User: The target is the YolD-like protein from Paenibacillus.

Target sequence: MDNAHLDLIEQQAHQVSLNFRNRYRRPKPNLDQSDRDRIVDVLVESLGLHCTVHLRLYHEFEDCVVIGVIDKINPYTRLFLVDGEWFNIEDVIKATIET

Starting binder: NKLKKEAEELLKELKEMVSKVFKGSPIAEEFQPIFKTVEELIEENAEEAIEALKSLRKLVELLKKFYKAANGKFYFRNGKRERIRKNQ

Modelled complex:
Amino acid sequence: MDNAHLDLIEQQAHQVSLNFRNRYRRPKPNLDQSDRDRIVDVLVESLGLHCTVHLRLYHEFEDCVVIGVIDKINPYTRLFLVDGEWFNIEDVIKATIET
Amino acid sequence: NKLKKEAEELLKELKEMVSKVFKGSPIAEEFQPIFKTVEELIEENAEEAIEALKSLRKLVELLKKFYKAANGKFYFRNGKRERIRKNQ
């Protein structure tokens, strides 16, 4: 038996979920190829010269910063290693060399 | 009756959780129409209301997790993960 209240609850819950996402989801920056190439250049420079970098990573709900030296880069999985933890190159939205 | 009382207790618990978790957030207010519709469902069919409340609780727990993450900044440095909370 169909129940109008149950259907309405489902619609209302879906709308709350959408509103929550729209309100608290961090927008993903639209990086062009030049931006992506610059980020990779910073990662490679850190790998080769052992300089410390500051990386800002996109995450849907939190502001993520990674600070350290790039120890490895895996081009097949598109991951990089910092201090024993692997991160995804595609998540990096900003990269700077610590001065 | 037994099922209606159970549903009313589950609704009370859910209202308290939403009020505490999302205090000061518009999300708390957006749940109010849901609670009103659940109150109506309890009177119509307490068994279905109980199942709806269990599903709503799962939704609130998920949103609670993301709400806590949205209020913090995450650092990874020196092999350690640190979260800086708002107002620290």

All structures and binding effects discussed here are computed rather than measured.

The first mutant carries E16D, V38A and F66L. Binder E16 has no stable contact, V38 rests on target I9, and F66 on target F20 and F61. What happens?

Model: Predicted binding is improved, making this the running best. L66 keeps both aromatic partners, A38 only grazes I9, and D16 stays unengaged. Binder L41 gains target L6 and A69 gains target E62, while L56 loses I9. Smaller side chains may let the helices settle closer, but no single mutation can be credited.

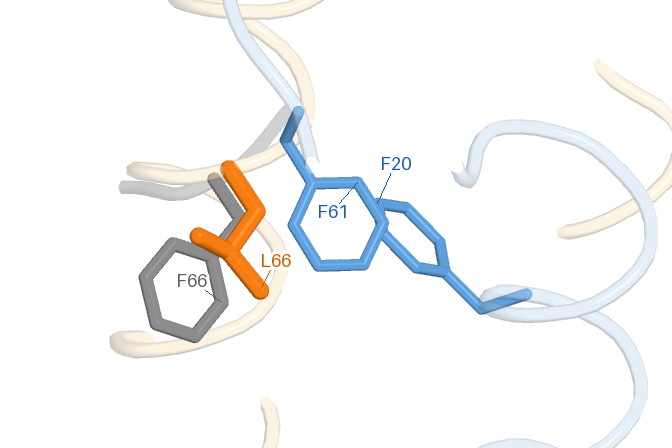
F66L beside target F20 and F61, with the old side chain gray, the new one orange and target residues blue. Throughout, dashed lines are the polar contacts of just the one model drawn; a bond that most other predictions lack is treated as absent in the text.

User: What about E44T with L63E? E44 hydrogen-bonds to target H5, and L63 lies against target F20.

Model: The mutant ranks far lower, and no reliable binding arrangement emerges. Burying a charge against F20 is a likely cost, though losing the H5 bond may contribute.

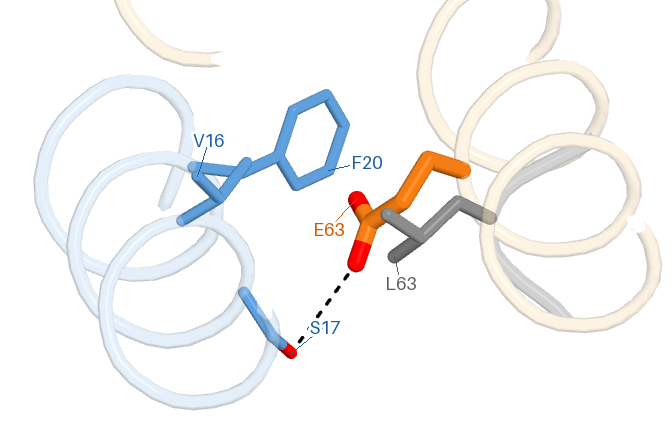
L63E with target V16, S17 and F20.

User: And L66F with K73E? L66 touches target F20 and F61, and K73 touches target D63.

Model: That is a predicted loss, so L66 stays. F66 adds target H59 and E73 forms a salt bridge with target R56, but binder A70 loses its backbone hydrogen bond to F61, and F74 and F76 lose some packing. The bulkier ring may disturb the neighboring strand.

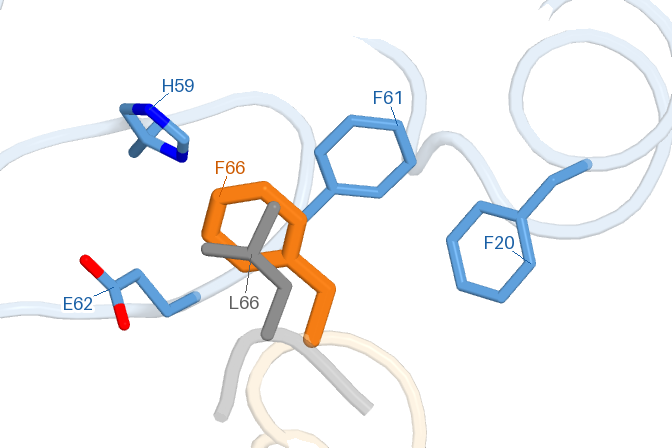
L66F with target F20, H59, F61 and E62, the old binder overlaid on the new pose.

User: How do I27T, E30D and K73V fare? On the target, I27 contacts F20, E30 bonds to N19 and R23, and K73 contacts D63.

Model: Predicted binding is essentially unchanged, and none is kept. T27 trades F20 for a hydrogen bond to R23, while D30 and V73 retain the old partners. Binder L41 loses target L6 and I9, so gains and losses may cancel.

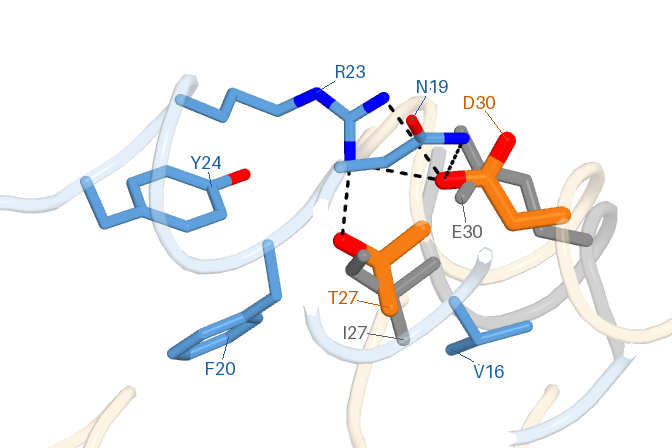
E30D and I27T with target V16, N19, F20, R23 and Y24.

User: What of E44Y, R77L and G79Y? E44 hydrogen-bonds to target H5, R77 leans on target I67, and G79's backbone bonds to target D83.

Model: This mutant is predicted to bind more weakly. The binder shifts, Y44 merely rests on H5, and L77 and Y79 make no lasting contact. The loop may need glycine's flexibility to reach D83.

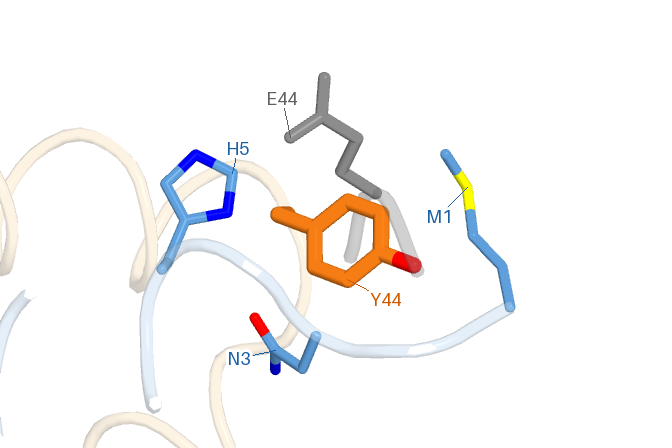
E44Y with target M1, N3 and H5.

User: Consider I34V and G72T. I34 sits on target Q12 and A13, and G72 grazes target D63.

Model: The pair ranks higher and becomes the running best. V34 keeps only Q12, and T72 brushes target E62 and D63. The contacts don't explain the gain, although threonine generally suits a strand better than glycine.

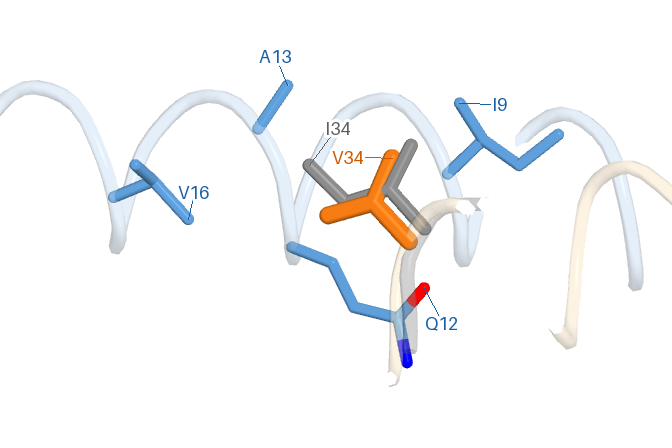
I34V with target I9, Q12, A13 and V16.

User: And F74V, R77S and N78V? F74 touches target E62 and C64 and pairs its backbone with D63 and V65. R77 touches target I67, and N78's backbone bonds to target D83.

Model: Predicted binding is greatly reduced. V74 loses the backbone pairing, S77 hardly reaches the target, and V78 disengages. The binder's strand apparently peels away, perhaps for want of the ring at 74.

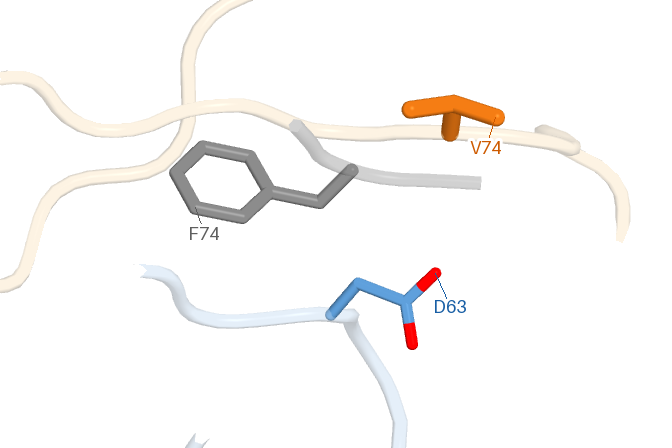
F74V with target D63, the old binder overlaid on the new pose.

User: What do K73G, F76H and R77E do? K73 touches target D63 near R56, and R77 touches target I67. F76 pairs its backbone with target V65 and I67 and nestles among V66, V82, D83, E85 and F87.

Model: They bring a large predicted loss. The binder moves, and all three positions lose stable contact. Histidine is probably too polar for that pocket, and glycine may loosen the strand.

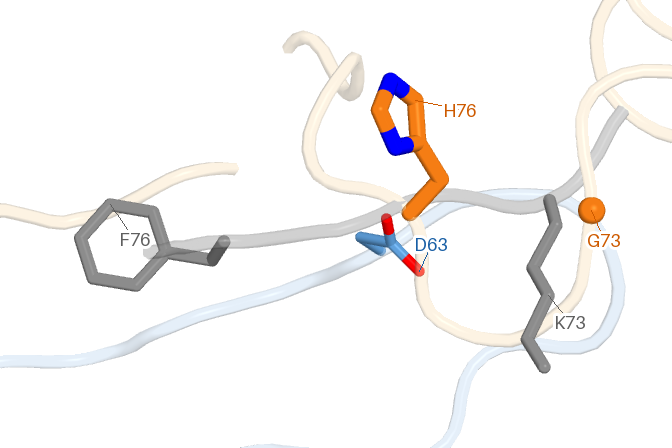
F76H and K73G with target D63, the old binder overlaid on the new pose.

User: How about I27E and E40A? I27 contacts target F20, and E40 hydrogen-bonds to target H5.

Model: The ranking hardly moves, so the running best stands. E27 keeps F20 and bonds to target R23 and Y24. A40 touches H5 without bonding, and binder S25 and E30 lose hydrogen bonds, plausibly offsetting the additions.

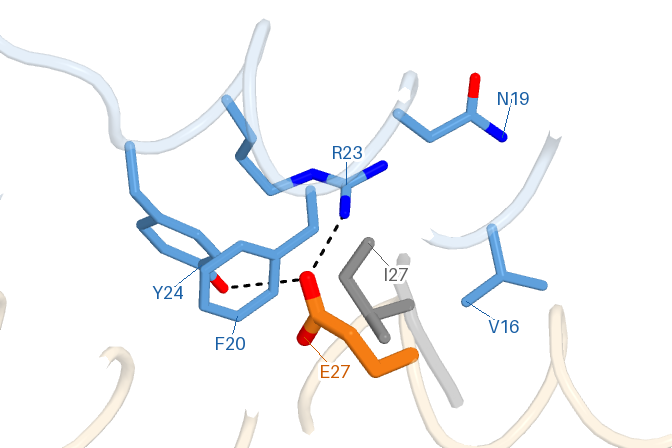
I27E with target V16, N19, F20, R23 and Y24.

User: And L41P, L59Y and T72A? On the target, L41 covers H5, L6 and I9, L59 meets A13, and T72 brushes E62 and D63.

Model: Predicted binding is reduced. Y59 adds target H14 and A72 still grazes D63, but P41 keeps only H5, which binder T37 and E40 let go. Proline probably distorts this helix.

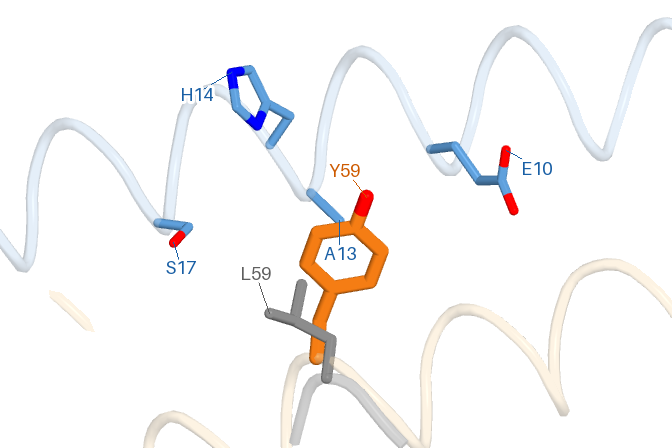
L59Y with target E10, A13, H14 and S17.

User: What happens with I27Y, A52W and T72K? I27 contacts target F20, A52 just reaches target L6, and T72 brushes target E62 and D63.

Model: The mutant falls far below the running best, with no dependable model of the complex. The larger side chains may not fit, but there are no contacts to show which matters.

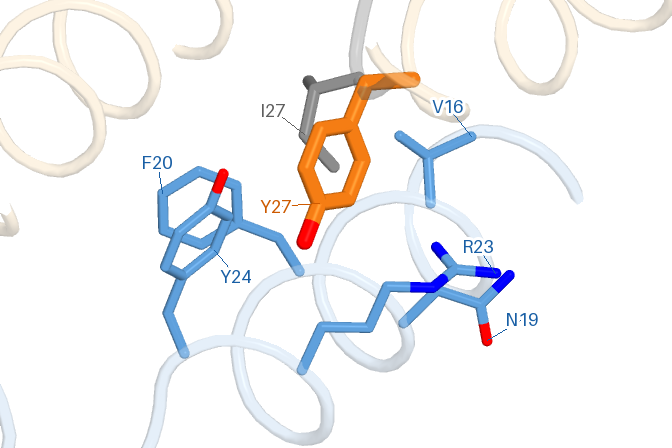
I27Y with target V16, N19, F20, R23 and Y24.

User: Take P26Q, E40Q and R77E. P26 rests on target R23, E40 hydrogen-bonds to target H5, and R77 touches target I67.

Model: The predicted loss is large. Q26 hydrogen-bonds to R23, Q40 only touches H5, and E77 keeps I67. Binder S25 and A70 lose their bonds to target Y24 and F61. Losing proline's rigidity or reversing the charge at 77 could matter, but the contacts hardly explain so steep a drop.

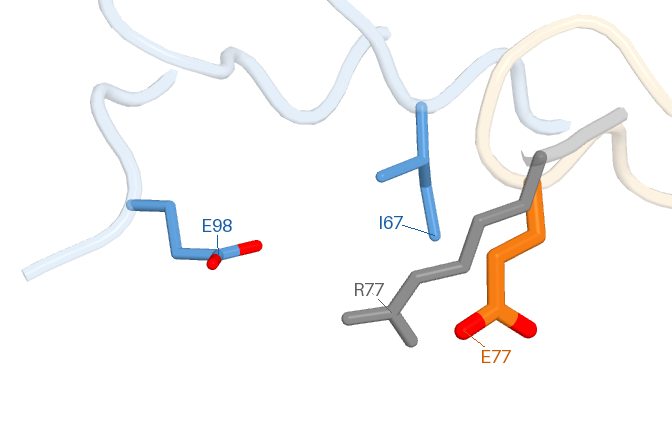
R77E with target I67 and E98.

User: And E40D with F76M? E40 bonds to target H5, and F76 fills the pocket around target V66 and F87.

Model: Binding is predicted to be much weaker. D40 touches H5 without bonding, M76 loses both pocket and backbone pairing, and binder R77 and N78 detach. Since the H5 bond was lost earlier without a net penalty, F76M is the likelier cause. Hydrophobicity alone seems insufficient here.

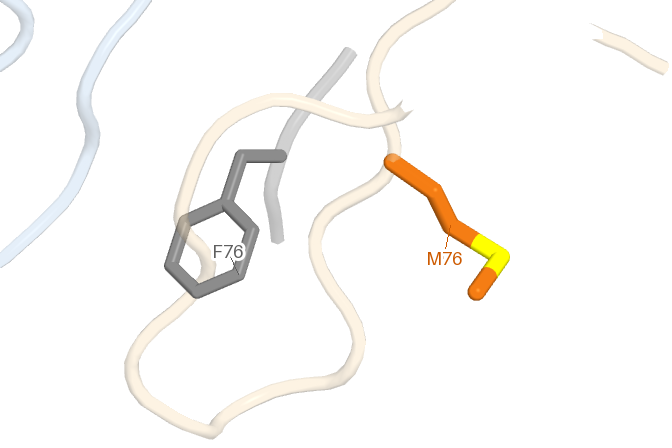
F76M, with the old binder overlaid on the new pose and no target residue near enough to draw.

User: What about K73V and Y75I? K73 touches target D63 near the like-charged R56, and Y75 lies on target V65.

Model: This is a predicted gain, and the new running best. V73 keeps D63 without repelling R56, while I75 only skims V65. Both beta-branched residues may also favor the strand. K73V appeared earlier in a neutral mutant, so it cannot take sole credit.

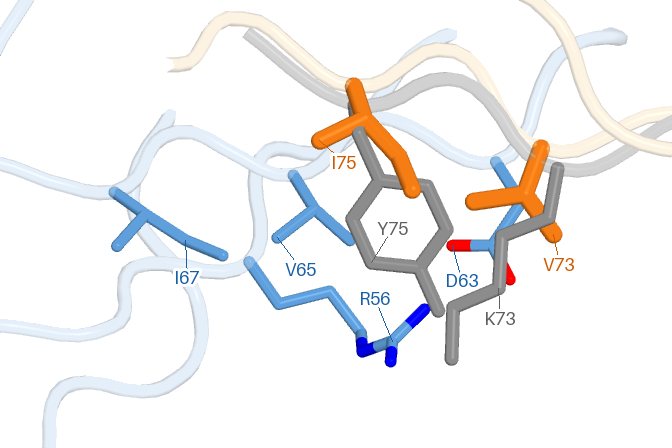
K73V and Y75I with target R56, D63, V65 and I67.

User: How do L56A, F76T and R83K do? L56 grazes target A13, F76 occupies its pocket, and R83 forms a salt bridge with target E62.

Model: They rank far lower. T76 preserves the backbone pairing but packs only against target V66, while A56 and K83 lose contact. Threonine likely leaves much of the pocket empty.

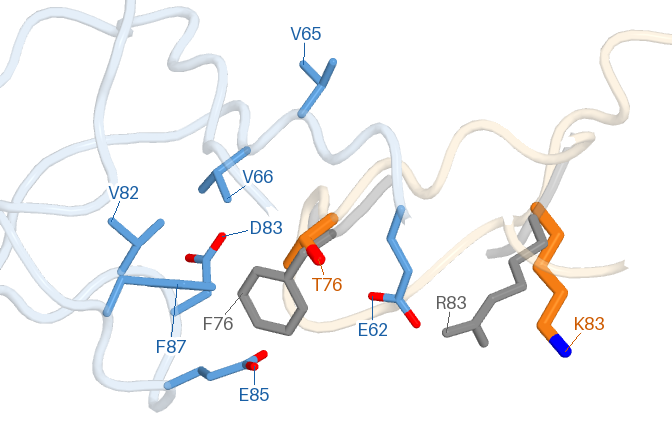
F76T and R83K with target E62, V65, V66, V82, D83, E85 and F87.

User: And E30D with R77Q? E30 hydrogen-bonds to target N19 and forms a salt bridge with R23. R77 touches target I67.

Model: Predicted binding stays about level, so neither is kept. D30 holds N19 and adds target V16 but loses R23, and Q77 keeps I67. That salt bridge appears dispensable.

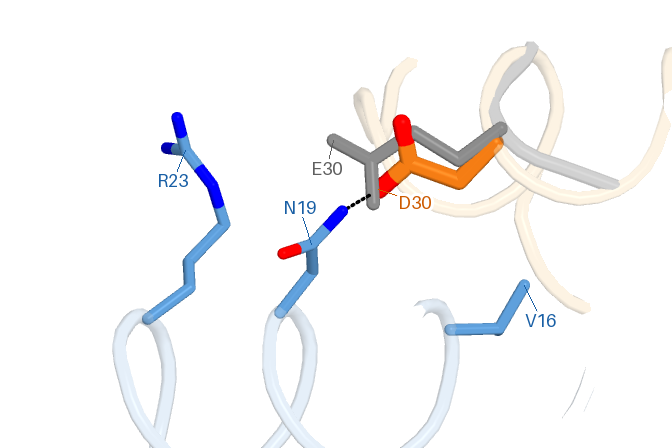
E30D with target V16, N19 and R23.

User: Which design is best overall, and what does this target want?

Model: The best carries E16D, I34V, V38A, F66L, G72T, K73V and Y75I, and is predicted to bind far more tightly than the start.

Final binder: NKLKKEAEELLKELKDMVSKVFKGSPIAEEFQPVFKTAEELIEENAEEAIEALKSLRKLVELLKKLYKAANTVFIFRNGKRERIRKNQ

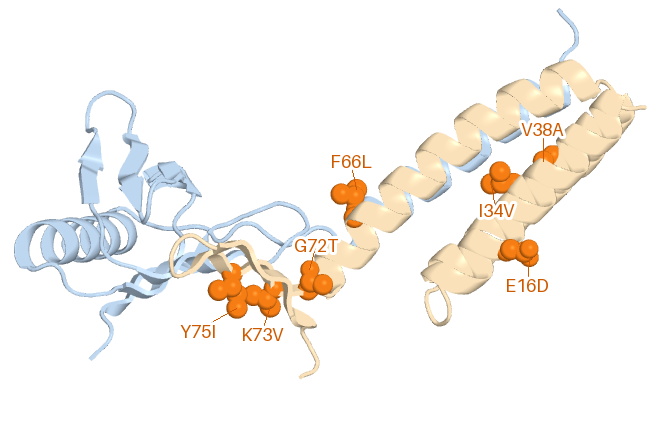
The final complex, target pale blue and binder pale orange, with changed side chains as orange spheres.

The predictions favor a binder strand paired with target D63, V65 and I67, with phenylalanine at binder positions 74 and 76. Every mutant replacing F76 fares far worse, though each carries other mutations too. Beta-branched residues appear to suit 72, 73 and 75.

Against the target's helix, they favor moderately sized hydrophobic side chains: binder L41 on L6 and I9, V34 on Q12, and L63 and L66 on F20. Polar contacts from binder positions 27, 30 and 40 seem more negotiable.

They argue against a charge at binder 63, proline at 41, glutamate at 77, and added bulk at 66 or 79, though these all come from combined mutations. A new salt bridge does not by itself ensure a predicted gain.